# Substitutions in an antibody Fv against a halobacterial winged-helix protein

The binder covers a surface formed by a helix near the target's N-terminus, a helix near its C-terminus and the loops that follow them, where leucines lie among acidic side chains. The target is a ribonuclease R winged-helix domain-containing protein from Halobacteria, possibly a single domain of it. All structures and outcomes come from prediction rather than measurement, and real binding may differ.

Target sequence: MSLKDGLILEFLAENDLELPAKPLYRNLNRHGHEIGYSTVRQRLRELEEHGLIEKVDEAGYYQVSSMGKAYLEGELELGDLEQDD

Starting Fv: VH: EVQLLESGGGLVQPGGSLRLSCAASGFILSYFAMGWVRQAPGKGLEWVSSIRSSRGTTYYADSVKGRFTISRDNSKNTLYLQMNSLRAEDTAVYYCAKIRVFAGISALPYWGQGTLVTVSS VL: DIQMTQSPSSLSASVGDRVTITCRASQYINSYLNWYQQKPGKAPKLLIYSASFLQSGVPSRFSGSGSGTDFTLTISSLQPEDFATYYCQQYYSTPLTFGQGTKVEIK

HC and LC mark the binder's heavy and light chains, each numbered sequentially rather than by an antibody scheme. Initially, CDR-H1 lies along target A13 to D16, and CDR-H2 meets target E73 and G74. In CDR-H3, HC K98 and R100 form salt bridges with the first helix, while HC F102 sits between the two helices. Each variant is built on and compared with the incumbent, the best design so far.

## HC R55N and F102K

HC R55N with F102K is predicted to bind far more weakly and is discarded. In the incumbent, HC R55 only grazes target E75, whereas HC F102 rests against target G6, L7, E10, Y71 and L72. The variant cannot be placed reliably. A charged lysine plausibly suits this largely nonpolar site poorly, although neither substitution is tested alone.

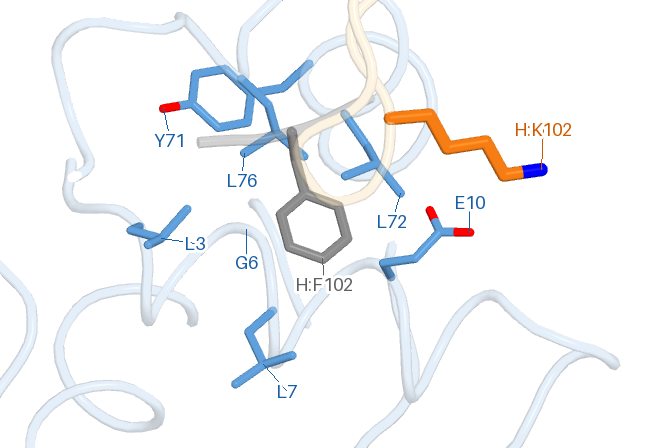
HC F102K near target L7, E10, Y71 and L72, with the old side chain gray, the new one orange and target residues blue. The close-ups each come from a single predicted structure, whose polar contacts are dashed; a bond that most other predictions lack is treated as absent in the text.

## HC S53G

HC S53G is predicted to be beneficial and becomes the incumbent. The serine lies against target E73, while the glycine hydrogen-bonds to it through the backbone. HC R52 and R55 gain hydrogen bonds to the same residue's backbone, and HC Y59 reaches target L76, though LC F53 leaves target L3. Removing the side chain probably lets CDR-H2 settle closer.

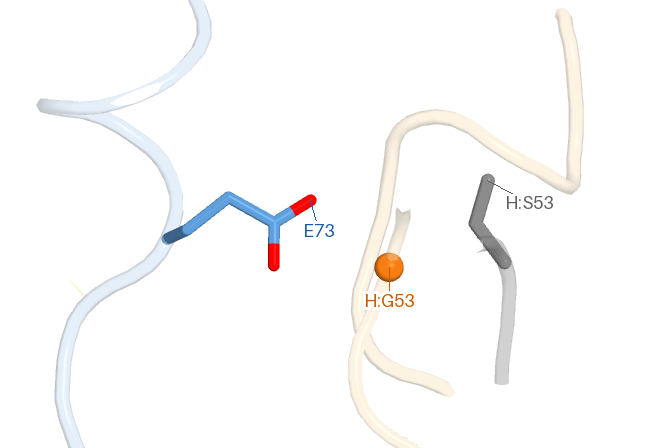
HC S53G beside target E73.

## HC I28T and LC F53Y

Pairing HC I28T with LC F53Y is predicted to be strongly deleterious, so the incumbent stands. HC I28 makes a backbone-to-backbone hydrogen bond with target E14 and contacts target N15 and D16, but the threonine merely brushes D16. HC Y31 also loses target D16, and HC F32 loses target E10. LC Y53 gains a contact with target L3, which apparently cannot offset the loosening of CDR-H1.

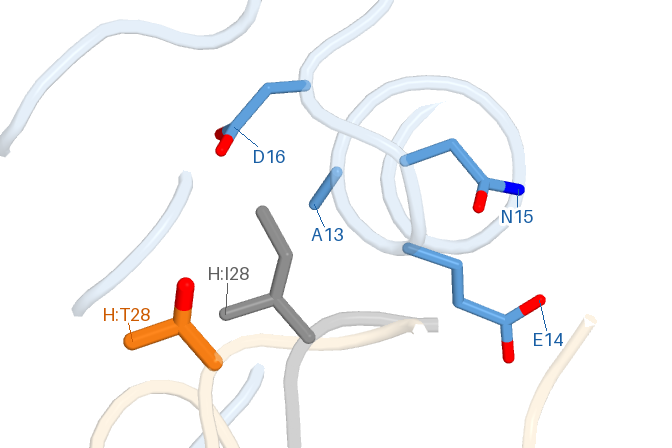
HC I28T beside target A13, E14, N15 and D16.

## HC Y31N, V101A and A103G

The variant with HC Y31N, V101A and A103G is predicted to bind more tightly and takes over as incumbent. In CDR-H1, the asparagine keeps the tyrosine's hydrogen bond to target D16 and contact with target K69, and adds a bond to the backbone of target A13. HC A101 lies against target E73, where the valine engaged G74 to L76, and position 103 remains peripheral. HC F102 gains target L3, while CDR-H2 loses contacts, including the salt bridge from HC R52 to target E75. Smaller side chains may ease the fit, but their individual contributions are unresolved here.

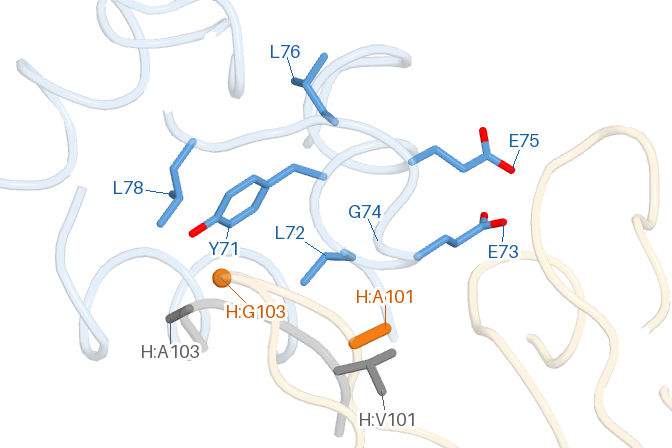
HC V101A and A103G beside target Y71 to L76.

## HC A101V, F102Y and G103A

Together, HC A101V, F102Y and G103A are predicted to weaken binding and are not retained. The tyrosine keeps target G6, Y71 and L72 but loses the phenylalanine's contacts with L3, L7 and E10. HC residue 101 moves from target E73 to G74, and HC A103 gains a backbone hydrogen bond to target Y71. The added hydroxyl or the bulkier neighbors may keep the ring from seating fully.

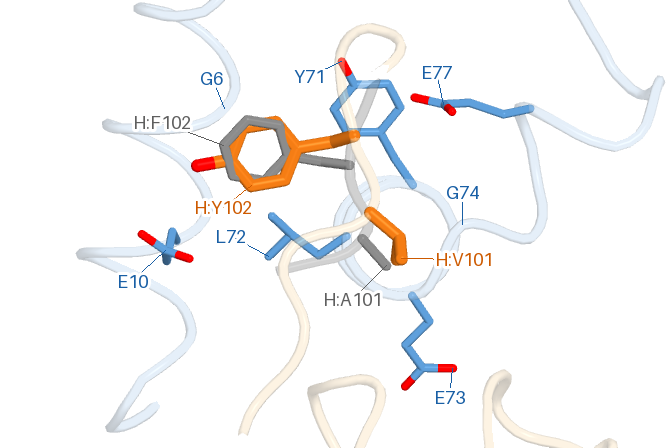
HC F102Y and A101V near target G6, E10 and Y71 to G74.

## HC G26S, F32P and G53A

HC G26S, F32P and G53A in combination are predicted to be highly deleterious and are dropped. In the incumbent, the backbone of HC G26 bonds to target N15, HC F32 covers target E10, A13 and E14, and the backbone of HC G53 bonds to target E73 and E75. No dependable pose emerges for the variant. Proline removes an aromatic surface and constrains the backbone, making it a plausible but unproven cause.

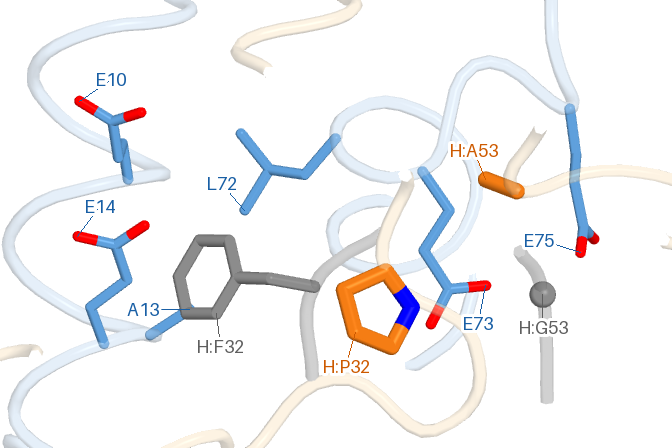
HC F32P and G53A near target E10, A13, E14, E73 and E75.

## HC I28T

With HC I28T alone, the Fv is predicted to bind more weakly, and isoleucine stays. The threonine preserves the backbone bond to target E14 and forms a hydrogen bond to target D16, but gives up the isoleucine's packing against N15 and D16. Nonpolar coverage seems more valuable here than an extra polar bond, consistent with the earlier variant containing this substitution.

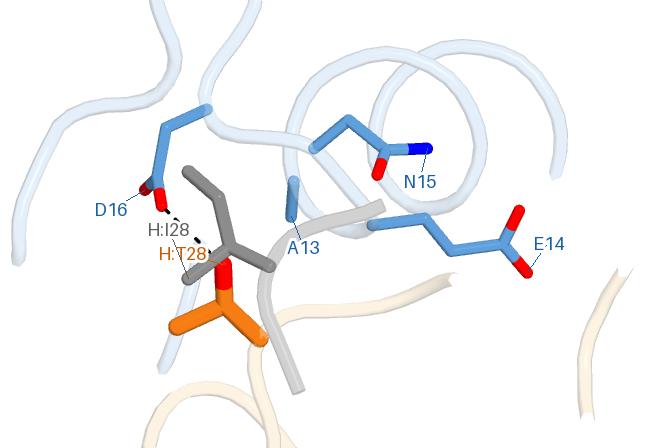
HC I28T next to target A13 through D16.

## HC S106N and LC F53Y

HC S106N with LC F53Y is predicted to be beneficial, and both enter the incumbent. The serine has no stable target contact, whereas the longer asparagine hydrogen-bonds to the backbone of target E75. LC F53 touches target L3 at this stage, and the tyrosine does not. The new bond is the likelier source of the gain, though the pair is not separated.

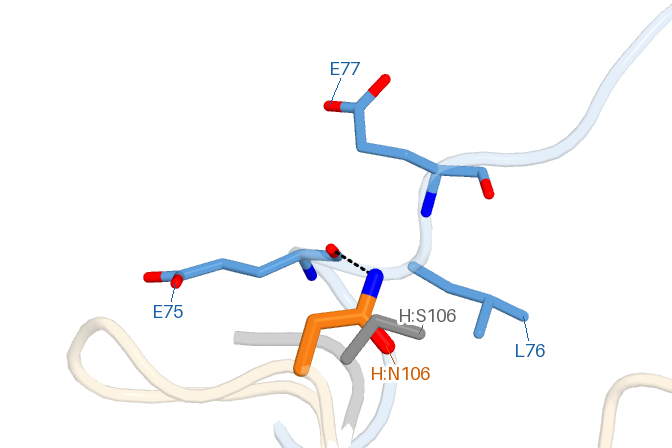
HC S106N near target E75, L76 and E77, with the old binder superimposed on the new pose.

## HC N31V and R100K

Introducing HC N31V and R100K is predicted to weaken binding sharply, leaving the incumbent in place. HC N31 hydrogen-bonds to target A13, D16 and K69, and HC R100 forms a salt bridge with target E10. The variant's position on the target is uncertain. Valine cannot make side-chain hydrogen bonds, and lysine keeps the charge without arginine's reach and geometry, so either could contribute.

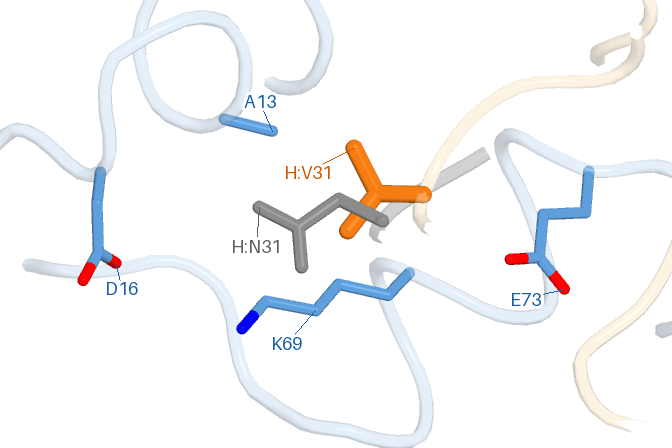
HC N31V near target A13, D16, K69 and E73.

## HC G26I, LC Y91A and LC L96W

The combination of HC G26I, LC Y91A and LC L96W is predicted to be neutral and is not adopted. HC residue 26 keeps its backbone bond to target N15. LC Y91 only skims target E77, and neither new LC residue makes a lasting contact. The pose shifts: HC F102 gains a backbone bond with target L72 and HC Y110 engages target E14, while HC R52 and S54 lose contacts with target E73. These changes may roughly cancel.

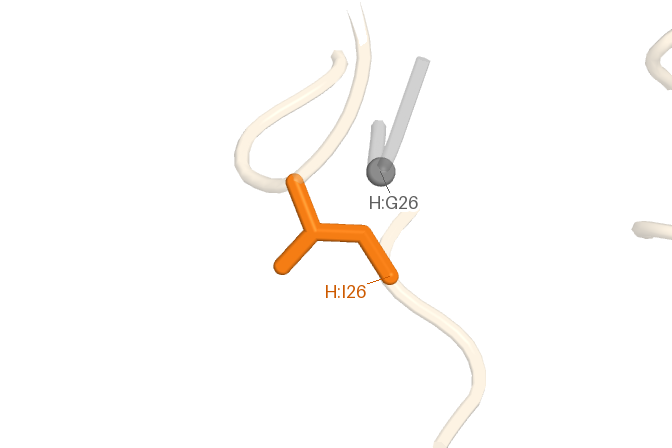
HC G26I, with no target residue close enough to be drawn.

## HC G26D and S50R

HC G26D with S50R is also predicted to leave binding about the same, and the incumbent remains. The backbone bond from HC residue 26 to target N15 persists. HC residue 50 trades a marginal contact with target L78 for one with L76, which HC A33 now also meets. Neither new charge finds a partner on the target, which may explain the lack of benefit.

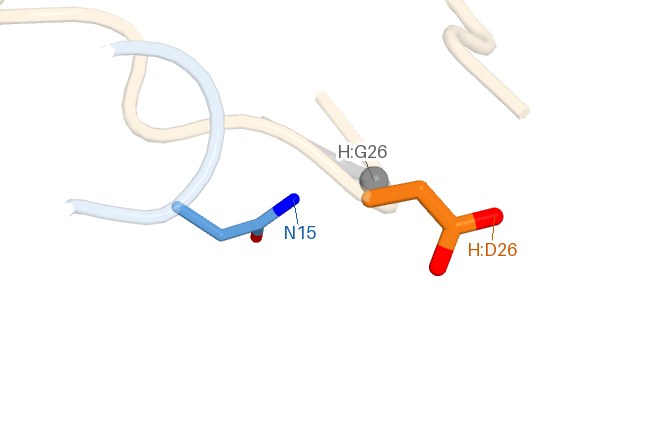
HC G26D beside target N15.

## HC Y59R, HC R100S and LC Y49S

A variant carrying HC Y59R, HC R100S and LC Y49S is predicted to bind much more weakly and is set aside. HC residue 59 loses its contact with target L78, the salt bridge from HC residue 100 to target E10 becomes a hydrogen bond, and LC residue 49 loses a faint contact with target L3. Elsewhere, HC N31 loses its bond to target K69, and HC R52 and S54 lose contacts with target E73. Giving up both a charge pair and aromatic packing on leucine probably contributes.

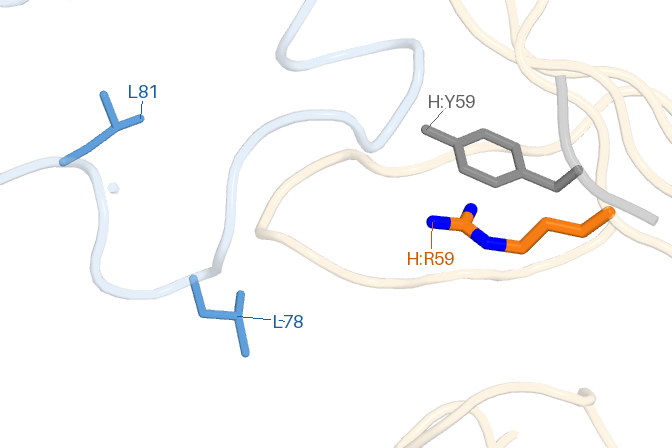
HC Y59R near target L78 and L81.

## HC G26F

HC G26F is predicted to be deleterious and is not kept. The backbone bond to target N15 survives, but the ring adds no contact. The pose shifts, with HC R52 losing target E73 and L76, and HC I99 losing L76. Since variants with isoleucine or aspartate here are neutral, the cost may be specific to the large ring, though the local contacts do not explain it.

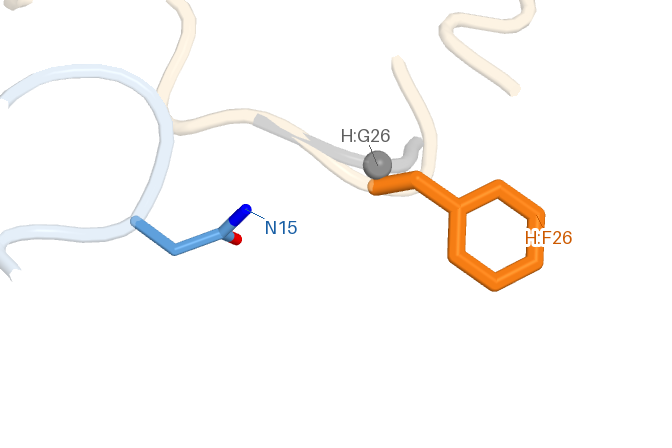
HC G26F beside target N15.

## HC I28R, HC R100I and LC T94I

Binding is predicted to be far weaker with HC I28R, HC R100I and LC T94I, and none is carried forward. The incumbent's residues contact target E14 to D16, E10, and L78 and G79, respectively, whereas the variant yields no trustworthy complex. Isoleucine cannot replace the salt bridge to target E10, but the other substitutions may share responsibility.

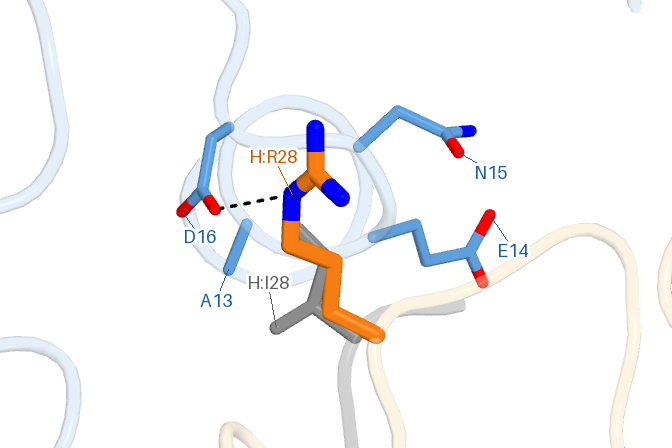
HC I28R near target A13, E14, N15 and D16.

## HC A101V

On its own, HC A101V is predicted to be strongly deleterious, so alanine is retained. In the incumbent, HC A101 makes backbone-to-backbone hydrogen bonds with target L72, G74 and E75 and nestles against E73, E75 and L76. Valine keeps only the E73 contact. The pose shifts, and HC N31 and R52 lose interactions as well. The branched side chain probably holds the two backbones apart, in keeping with the earlier variants at this position.

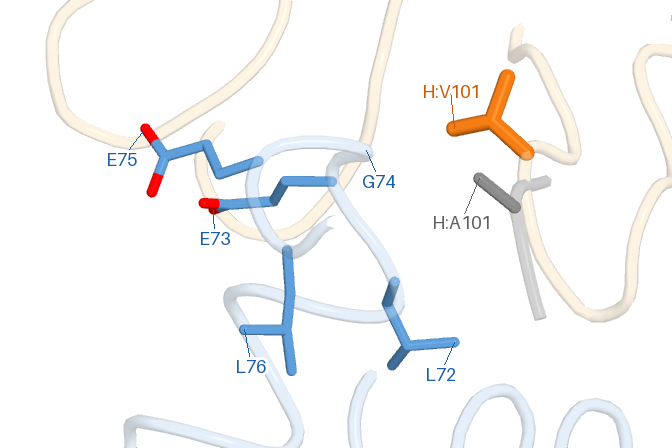
HC A101V beside target L72 to L76.

## Final design and requirements of the target

The best design carries HC Y31N, S53G, V101A, A103G and S106N, plus LC F53Y. It is predicted to bind far more tightly than the starting Fv, with a confidently modelled interface.

Final Fv: VH: EVQLLESGGGLVQPGGSLRLSCAASGFILSNFAMGWVRQAPGKGLEWVSSIRGSRGTTYYADSVKGRFTISRDNSKNTLYLQMNSLRAEDTAVYYCAKIRAFGGINALPYWGQGTLVTVSS VL: DIQMTQSPSSLSASVGDRVTITCRASQYINSYLNWYQQKPGKAPKLLIYSASYLQSGVPSRFSGSGSGTDFTLTISSLQPEDFATYYCQQYYSTPLTFGQGTKVEIK

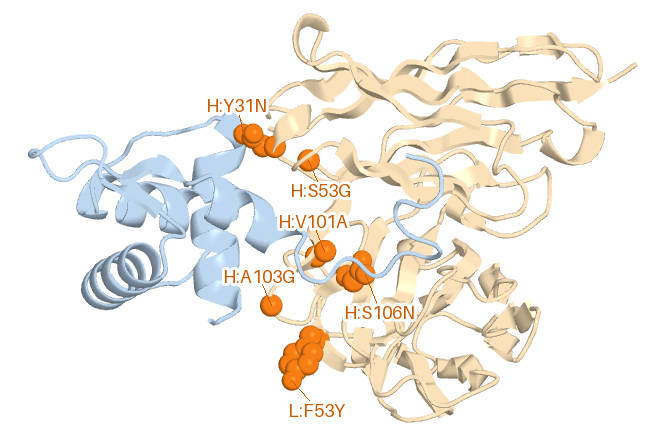
The final complex, with the target pale blue, the binder pale orange and side chains that differ from the start as orange spheres.

The predictions favor a heavy-chain interface centered on HC F102, whose nonpolar ring contacts target L3, G6, L7, E10, Y71 and L72. Beside it, HC R100 and K98 supply positive charge for target E10 and E14. Along target A13 to D16, they favor nonpolar packing from HC I28 and F32 and a compact hydrogen-bonding side chain at HC N31.

At target L72 to E75, the preference is for small residues that allow backbone hydrogen bonds, notably HC G53 and A101, accompanied by HC G103, G104 and N106. HC I99, W47 and Y59 and LC T94 cover target L76 and L78.

The clearest substitutions to avoid, each tested alone, are valine at HC 101, threonine at HC 28 and phenylalanine at HC 26. Replacing HC F32, R100 or F102 is also disfavored, although that evidence comes only from combined substitutions.